Interviewer: The last residue of our target, sex-regulated protein janus-B, is a tyrosine, and it sits right in the site facing a 71-residue helical minibinder. Here are the two chains.

Target: MASLSTIKDVDIDPSGVFKYILIEATDKATRESKMIVRGYGKCPYHADILDSVKEKETKDSKFKCVGGGRINHDNDNKKILVYGYSVGYGKADHQITVDILKKDYPEYKIEFSDEGY

Starting binder: SEAERRERRIQQIQQIIRQLIEEDNELERQLMEARADPASSPERIRELREQLRNVARQETEKFRELSREQQ

What else does the binder face?

Designer: Besides that Tyr117, the target offers the positive Lys19 and Arg70 on its strands, Pro44 and Tyr45 in a loop, and His46 and Asp48 in a helix. All structures here are computed, as is every verdict on whether binding rises, falls or holds. Each variant is compared with the incumbent, the best design so far.

Interviewer: What does p.Ile17Ala/p.Leu52Tyr/p.Phe63Trp do?

Designer: Predicted binding is greatly reduced. Binder Ile17 and Phe63 normally rest against target Tyr117, and Leu52 against target Pro44. Shrinking one side chain while enlarging two may spoil the fit, but there is no reliable pose to separate their effects.

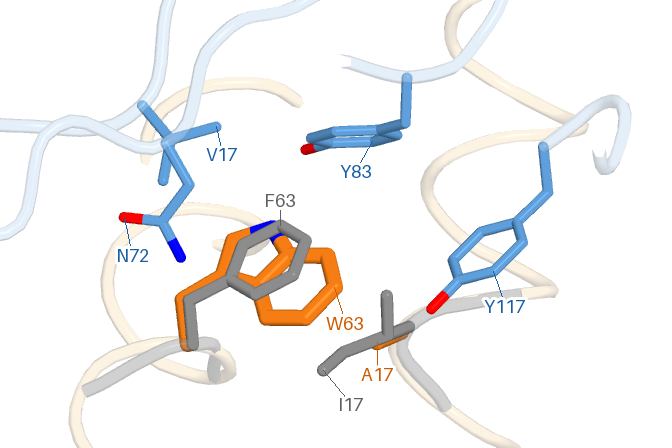
Replacements p.Phe63Trp and p.Ile17Ala near target Val17, Tyr83 and Tyr117, with old side chains gray, new ones orange and target residues blue. Each close-up shows one of several predicted models, with close polar atoms joined by dashes; the description keeps to bonds found in a majority of the models.

Interviewer: And p.Asp24Trp/p.Met32Phe, both in the first helix?

Designer: That is expected to be a much weaker binder, with no dependable placement. Tryptophan cannot form the salt bridges that binder Asp24 makes with target Lys19 and Arg70. Phenylalanine, stiffer than Met32, may also fit poorly against target Val87.

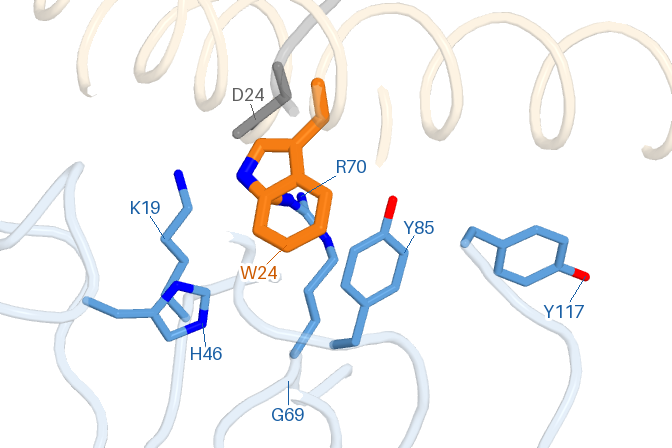
Replacement p.Asp24Trp beside target Lys19, Arg70 and Tyr85.

Interviewer: How about p.Glu59Arg, in the second helix?

Designer: It is predicted to be very harmful. Binder Glu59 pairs with target Arg70, so the reversal presumably turns attraction into repulsion, though no trustworthy complex emerges.

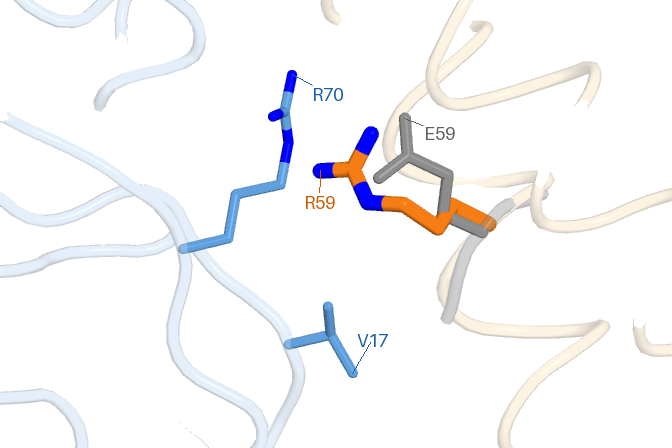
Replacement p.Glu59Arg with target Val17 and Arg70.

Interviewer: What happens with p.Asp24Glu?

Designer: Predicted binding is reduced. Both salt bridges to target Lys19 and Arg70 survive, but binder Arg29 loses touch with target Val87. The extra methylene may nudge the helix, which suggests that length matters alongside charge.

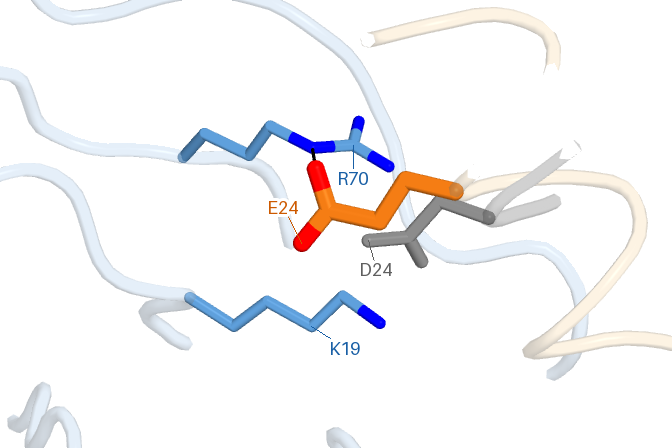
Replacement p.Asp24Glu with target Lys19 and Arg70.

Interviewer: Next is p.Asn25Met/p.Leu66Lys.

Designer: The pair is predicted to be harmless, without a real gain. Methionine still leans on target Tyr85 but gives up asparagine's hydrogen bonds to it and to Arg70. Binder Lys66 hydrogen-bonds to target Tyr117, which leucine only grazes, so gain and loss may cancel. The starting design stays.

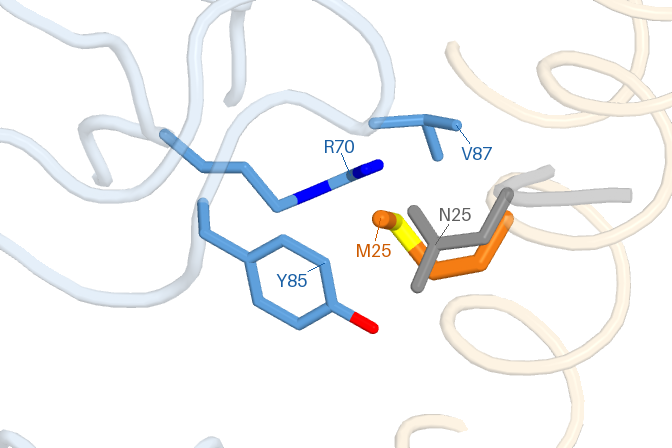
Replacement p.Asn25Met among target Arg70, Tyr85 and Val87.

Interviewer: What of p.Ile17Leu/p.Glu28Arg?

Designer: Predicted binding drops sharply, and the pose is uncertain. In the incumbent, binder Glu28 forms a salt bridge with target Lys19 and hydrogen-bonds to both the side chain and backbone of His46. Arginine seems ill suited to that role, though leucine might also disturb the packing on target Tyr117.

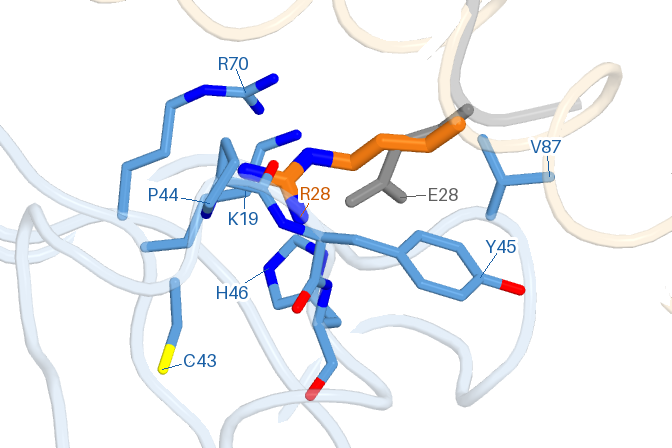
Replacement p.Glu28Arg, overlaid on the incumbent's pose, near target Lys19, Tyr45 and His46.

Interviewer: And p.Gln14Tyr?

Designer: Predicted binding is essentially unchanged. Tyrosine lies against target Tyr117, as glutamine does. Binder Glu28 gains a hydrogen bond to the backbone of target Val87, while binder Ile17 and Arg29 lose their packing. The ring brings no net benefit and is not kept.

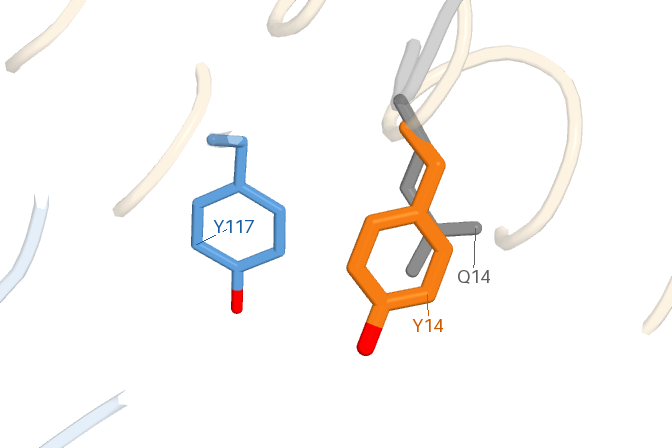
Replacement p.Gln14Tyr next to target Tyr117.

Interviewer: Where does p.Asn25Phe/p.Leu52Gln/p.Phe63Val land?

Designer: It is expected to be a far weaker binder, and cannot be placed with confidence. Position 25 loses its hydrogen-bonding amide, a polar group replaces the leucine on target Pro44, and valine is probably too short to span target Val17, Tyr83 and Tyr117. Any of these could contribute.

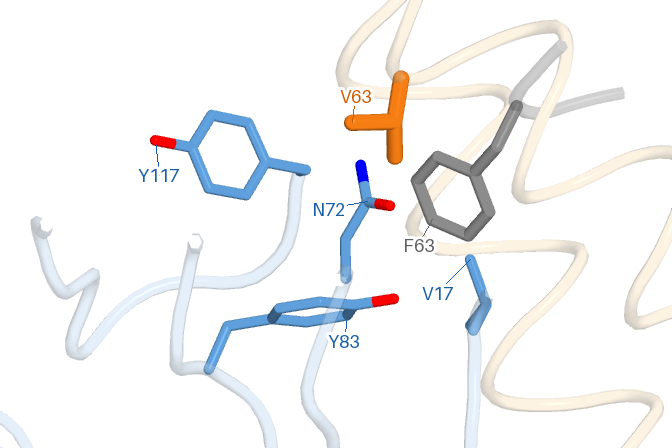
Replacement p.Phe63Val facing target Val17, Tyr83 and Tyr117.

Interviewer: What about p.Glu28Arg alone?

Designer: By itself it is predicted to be severely harmful, again without a credible pose. So this replacement is enough to account for the earlier pair's result. It likely sets a positive charge against target Lys19 while removing the acceptor for His46.

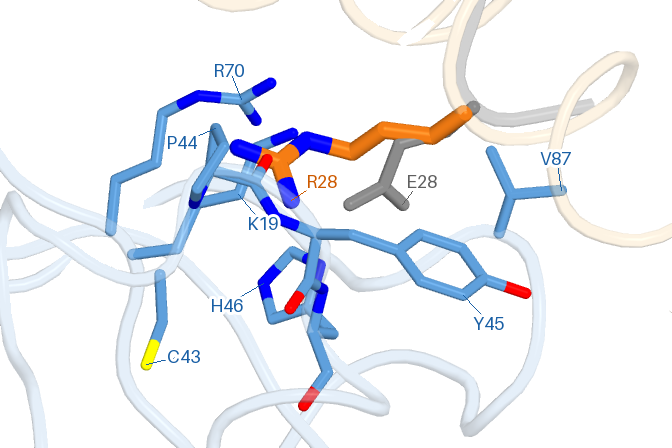
The single replacement p.Glu28Arg, superimposed on the incumbent's pose, with target Lys19, His46 and Arg70.

Interviewer: And p.Ser67Asn, near the binder's end?

Designer: That is predicted to be harmless, but no improvement. Serine only brushes target Asp74 and Asn77, and asparagine adds an equally faint touch with Lys79. The starting design remains the incumbent.

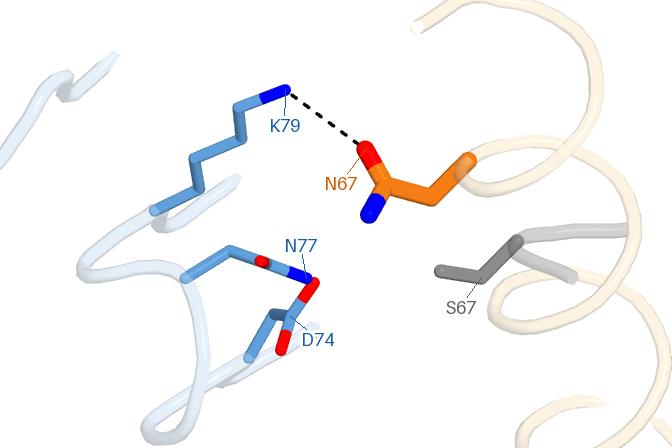
Replacement p.Ser67Asn near target Asp74, Asn77 and Lys79.

Interviewer: How does p.Ile21Ala/p.Leu52Gly fare?

Designer: Predicted binding is greatly improved, and this becomes the incumbent. Binder Ile21 hardly reaches the target, whereas Ala21 packs on target Tyr117 and hydrogen-bonds through its backbone to Arg70. Gly52 makes little contact itself, but its neighbors Leu48 and Arg49 now engage target Tyr45. Smaller side chains may let the helices settle closer, outweighing the lost salt bridge between binder Glu28 and target Lys19. Neither replacement is tested alone.

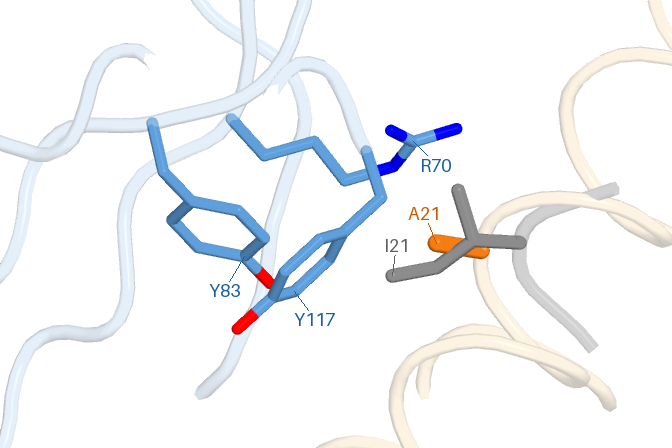
Replacement p.Ile21Ala with target Arg70, Tyr83 and Tyr117.

Interviewer: On that background, what does p.Arg53Lys/p.Thr60Ile/p.Phe63Leu do?

Designer: It is predicted to be strongly harmful. Lysine keeps the contact with target Pro44, but isoleucine loses threonine's packing on target Gly16 and its hydrogen bond to the Val17 backbone. Leucine reaches only Val17, where phenylalanine also covers target Asn72, Leu81 and Tyr83. The missing hydroxyl and ring are both plausible causes.

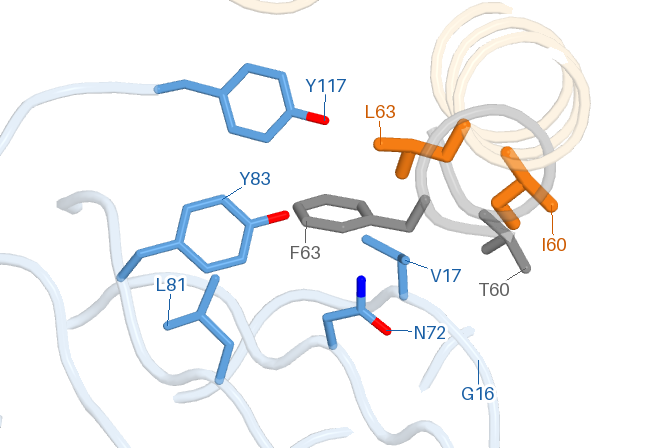
Replacements p.Phe63Leu and p.Thr60Ile near target Gly16, Val17, Asn72, Leu81 and Tyr83.

Interviewer: And p.Leu48Phe?

Designer: Predicted binding holds about level, so the incumbent stays. Binder Leu48 hydrogen-bonds to target Tyr45 through its backbone, and phenylalanine makes no lasting contact. That bond appears dispensable.

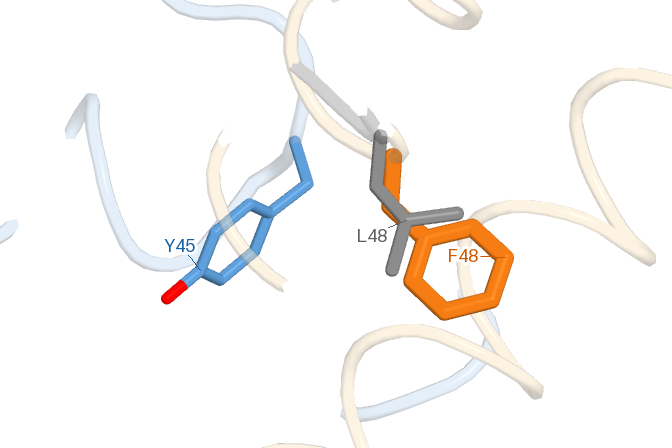
Replacement p.Leu48Phe beside target Tyr45.

Interviewer: What comes of p.Leu31Tyr?

Designer: It is predicted to be helpful and is carried forward. Tyrosine preserves leucine's packing on target Tyr45 and extends to target Asp48, making a hydrogen bond. Binder Leu27 and the Gly52 backbone also engage Tyr45, although some packing elsewhere is lost. A ring tipped with a hydroxyl seems well matched to an aromatic residue beside an acid.

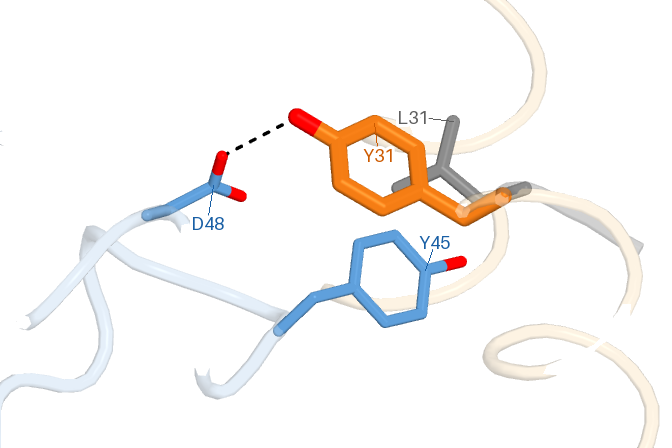
Replacement p.Leu31Tyr with target Tyr45 and Asp48.

Interviewer: And p.Arg53Leu?

Designer: Predicted binding is about the same. Leucine keeps the contact with target Pro44 and adds Lys42, but binder Arg49 slips off target Tyr45 and binder Thr60 off Gly16. It is not adopted at this point.

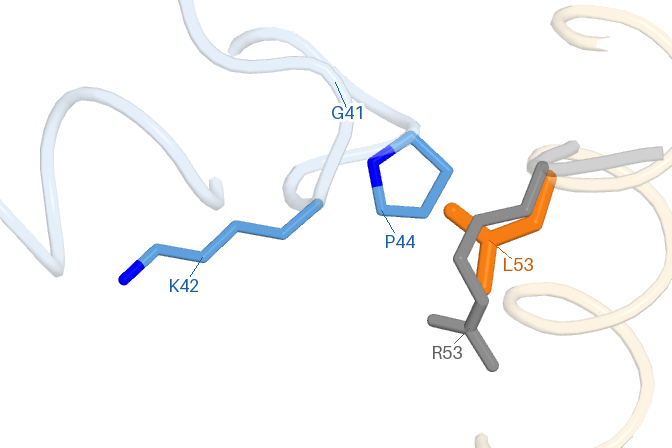
Replacement p.Arg53Leu near target Gly41, Lys42 and Pro44.

Interviewer: How about p.Leu27Val/p.Arg49Met?

Designer: This is expected to be a weaker binder. Valine still touches target Tyr45, and methionine lies along target Pro44, Tyr45 and Asp48. However, arginine's salt bridge to Asp48 is gone. That is the likelier cause, though the shorter valine may share responsibility.

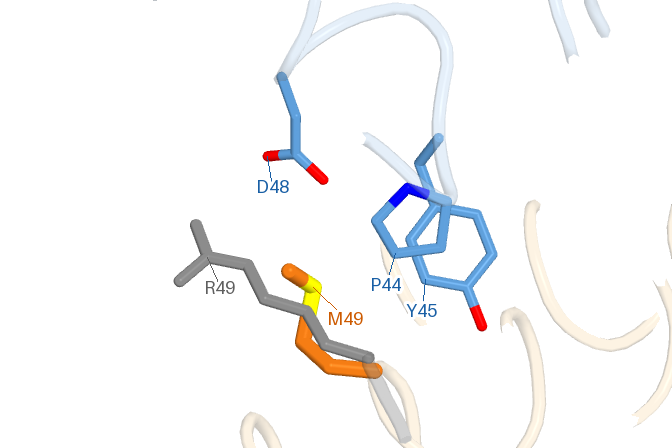
Replacement p.Arg49Met with target Pro44, Tyr45 and Asp48.

Interviewer: Then there is p.Arg18Gln/p.Asn25His/p.Arg49Val.

Designer: Together they are predicted to be harmful. Gln18 stays on target Tyr117, and His25 trades a hydrogen bond to target Arg70 for one to the Tyr117 backbone. Val49 scarcely reaches the target and cannot pair with Asp48, while binder Thr60 and Phe63 lose some packing. Both variants lacking Arg49 fall back, which hints that its charge matters without isolating it.

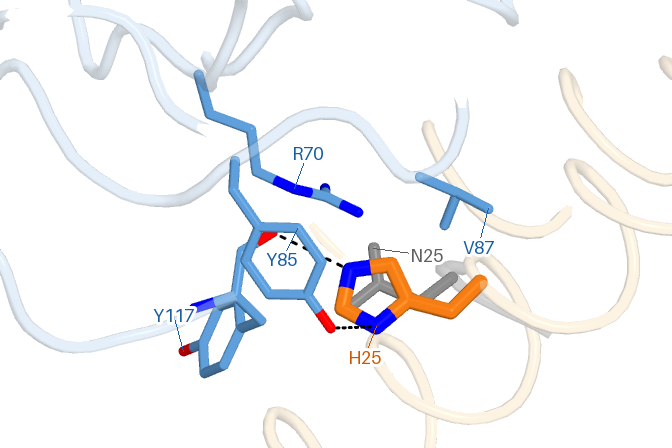
Replacement p.Asn25His among target Arg70, Tyr85, Val87 and Tyr117.

Interviewer: What about p.Ala21Ile/p.Arg53Leu/p.Ala56Leu?

Designer: It is expected to be a stronger binder and takes over as incumbent. The restored Ile21 packs against target Arg70 and Tyr117, and Leu53 against target Lys42 and Pro44. Leu56 reaches target Lys19 and Pro44, where alanine only skims Val17. Binder Glu28 regains its salt bridge, and Glu59 adds a hydrogen bond to target Tyr83. Since Leu53 alone is neutral, Leu56 filling a gap is an attractive explanation, but Ile21 or the combination could be responsible.

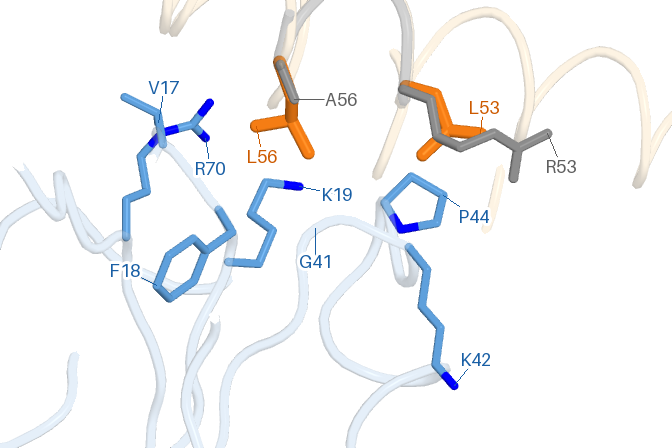
Replacements p.Arg53Leu and p.Ala56Leu near target Val17, Lys19, Lys42 and Pro44.

Interviewer: And p.Gly52Arg?

Designer: Predicted binding is heavily reduced. Glycine's backbone hydrogen bond to target Tyr45 gives way to a long side chain that packs on target Lys19, Pro44 and Tyr45, but brings positive charge close to Lys19 and Arg70. Binder Leu53, Leu56 and Thr60 each lose packing. Repulsion and crowding probably both contribute.

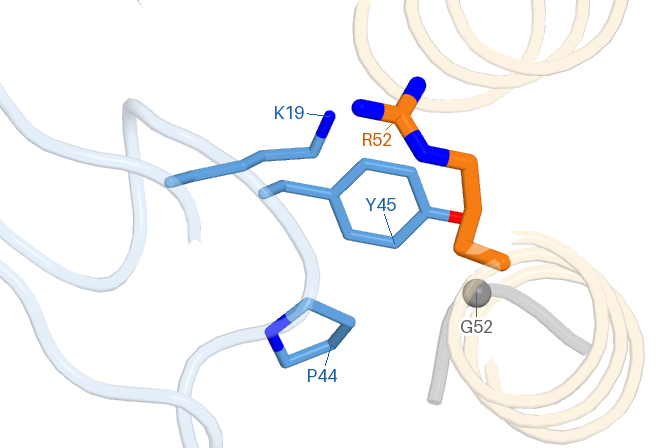
Replacement p.Gly52Arg with target Lys19, Pro44 and Tyr45.

Interviewer: Which design is best overall?

Designer: The one carrying p.Leu31Tyr/p.Leu52Gly/p.Arg53Leu/p.Ala56Leu, with position 21 back at isoleucine. It is expected to bind far more strongly than the start, and its interface is modelled with confidence.

Final binder: SEAERRERRIQQIQQIIRQLIEEDNELERQYMEARADPASSPERIRELREQGLNVLRQETEKFRELSREQQ

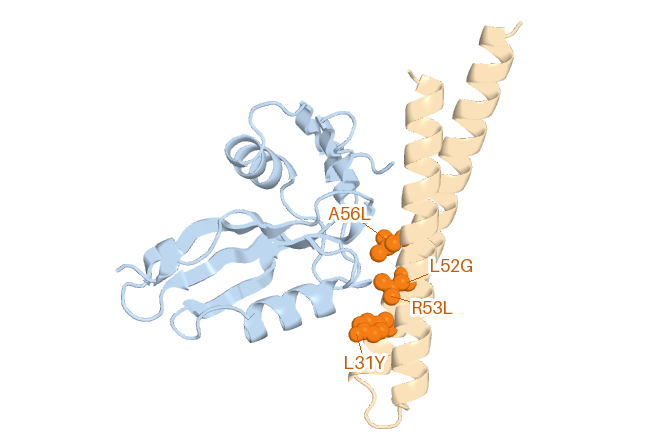
The final complex, with the target pale blue, the binder pale orange and side chains differing from the start shown as orange spheres.

Interviewer: So what does this target want from a binder?

Designer: The predictions favor acids facing target Lys19 and Arg70: binder Asp24, where the short side chain is preferred, plus Glu59 and Glu28, which also bonds to target His46. Around target Tyr45 and Asp48, they favor Tyr31 for packing and hydrogen bonding, and probably the positive Arg49.

Near target Pro44, the best arrangement is a tiny Gly52 with leucines at 53 and 56, though the leucines' gain appears only in combination. Binder Thr60 and Phe63 look worth keeping against target Val17 and its neighbors, while binder Ile17 and Ile21 cover target Tyr117. Binder positions 14, 48 and 67 tolerate the replacements tried.

Above all, the predictions argue against arginine at binder positions 28, 52 or 59, close to the target's own positive charges, and, less conclusively, against bulk at 52 or the loss of the ring at 63.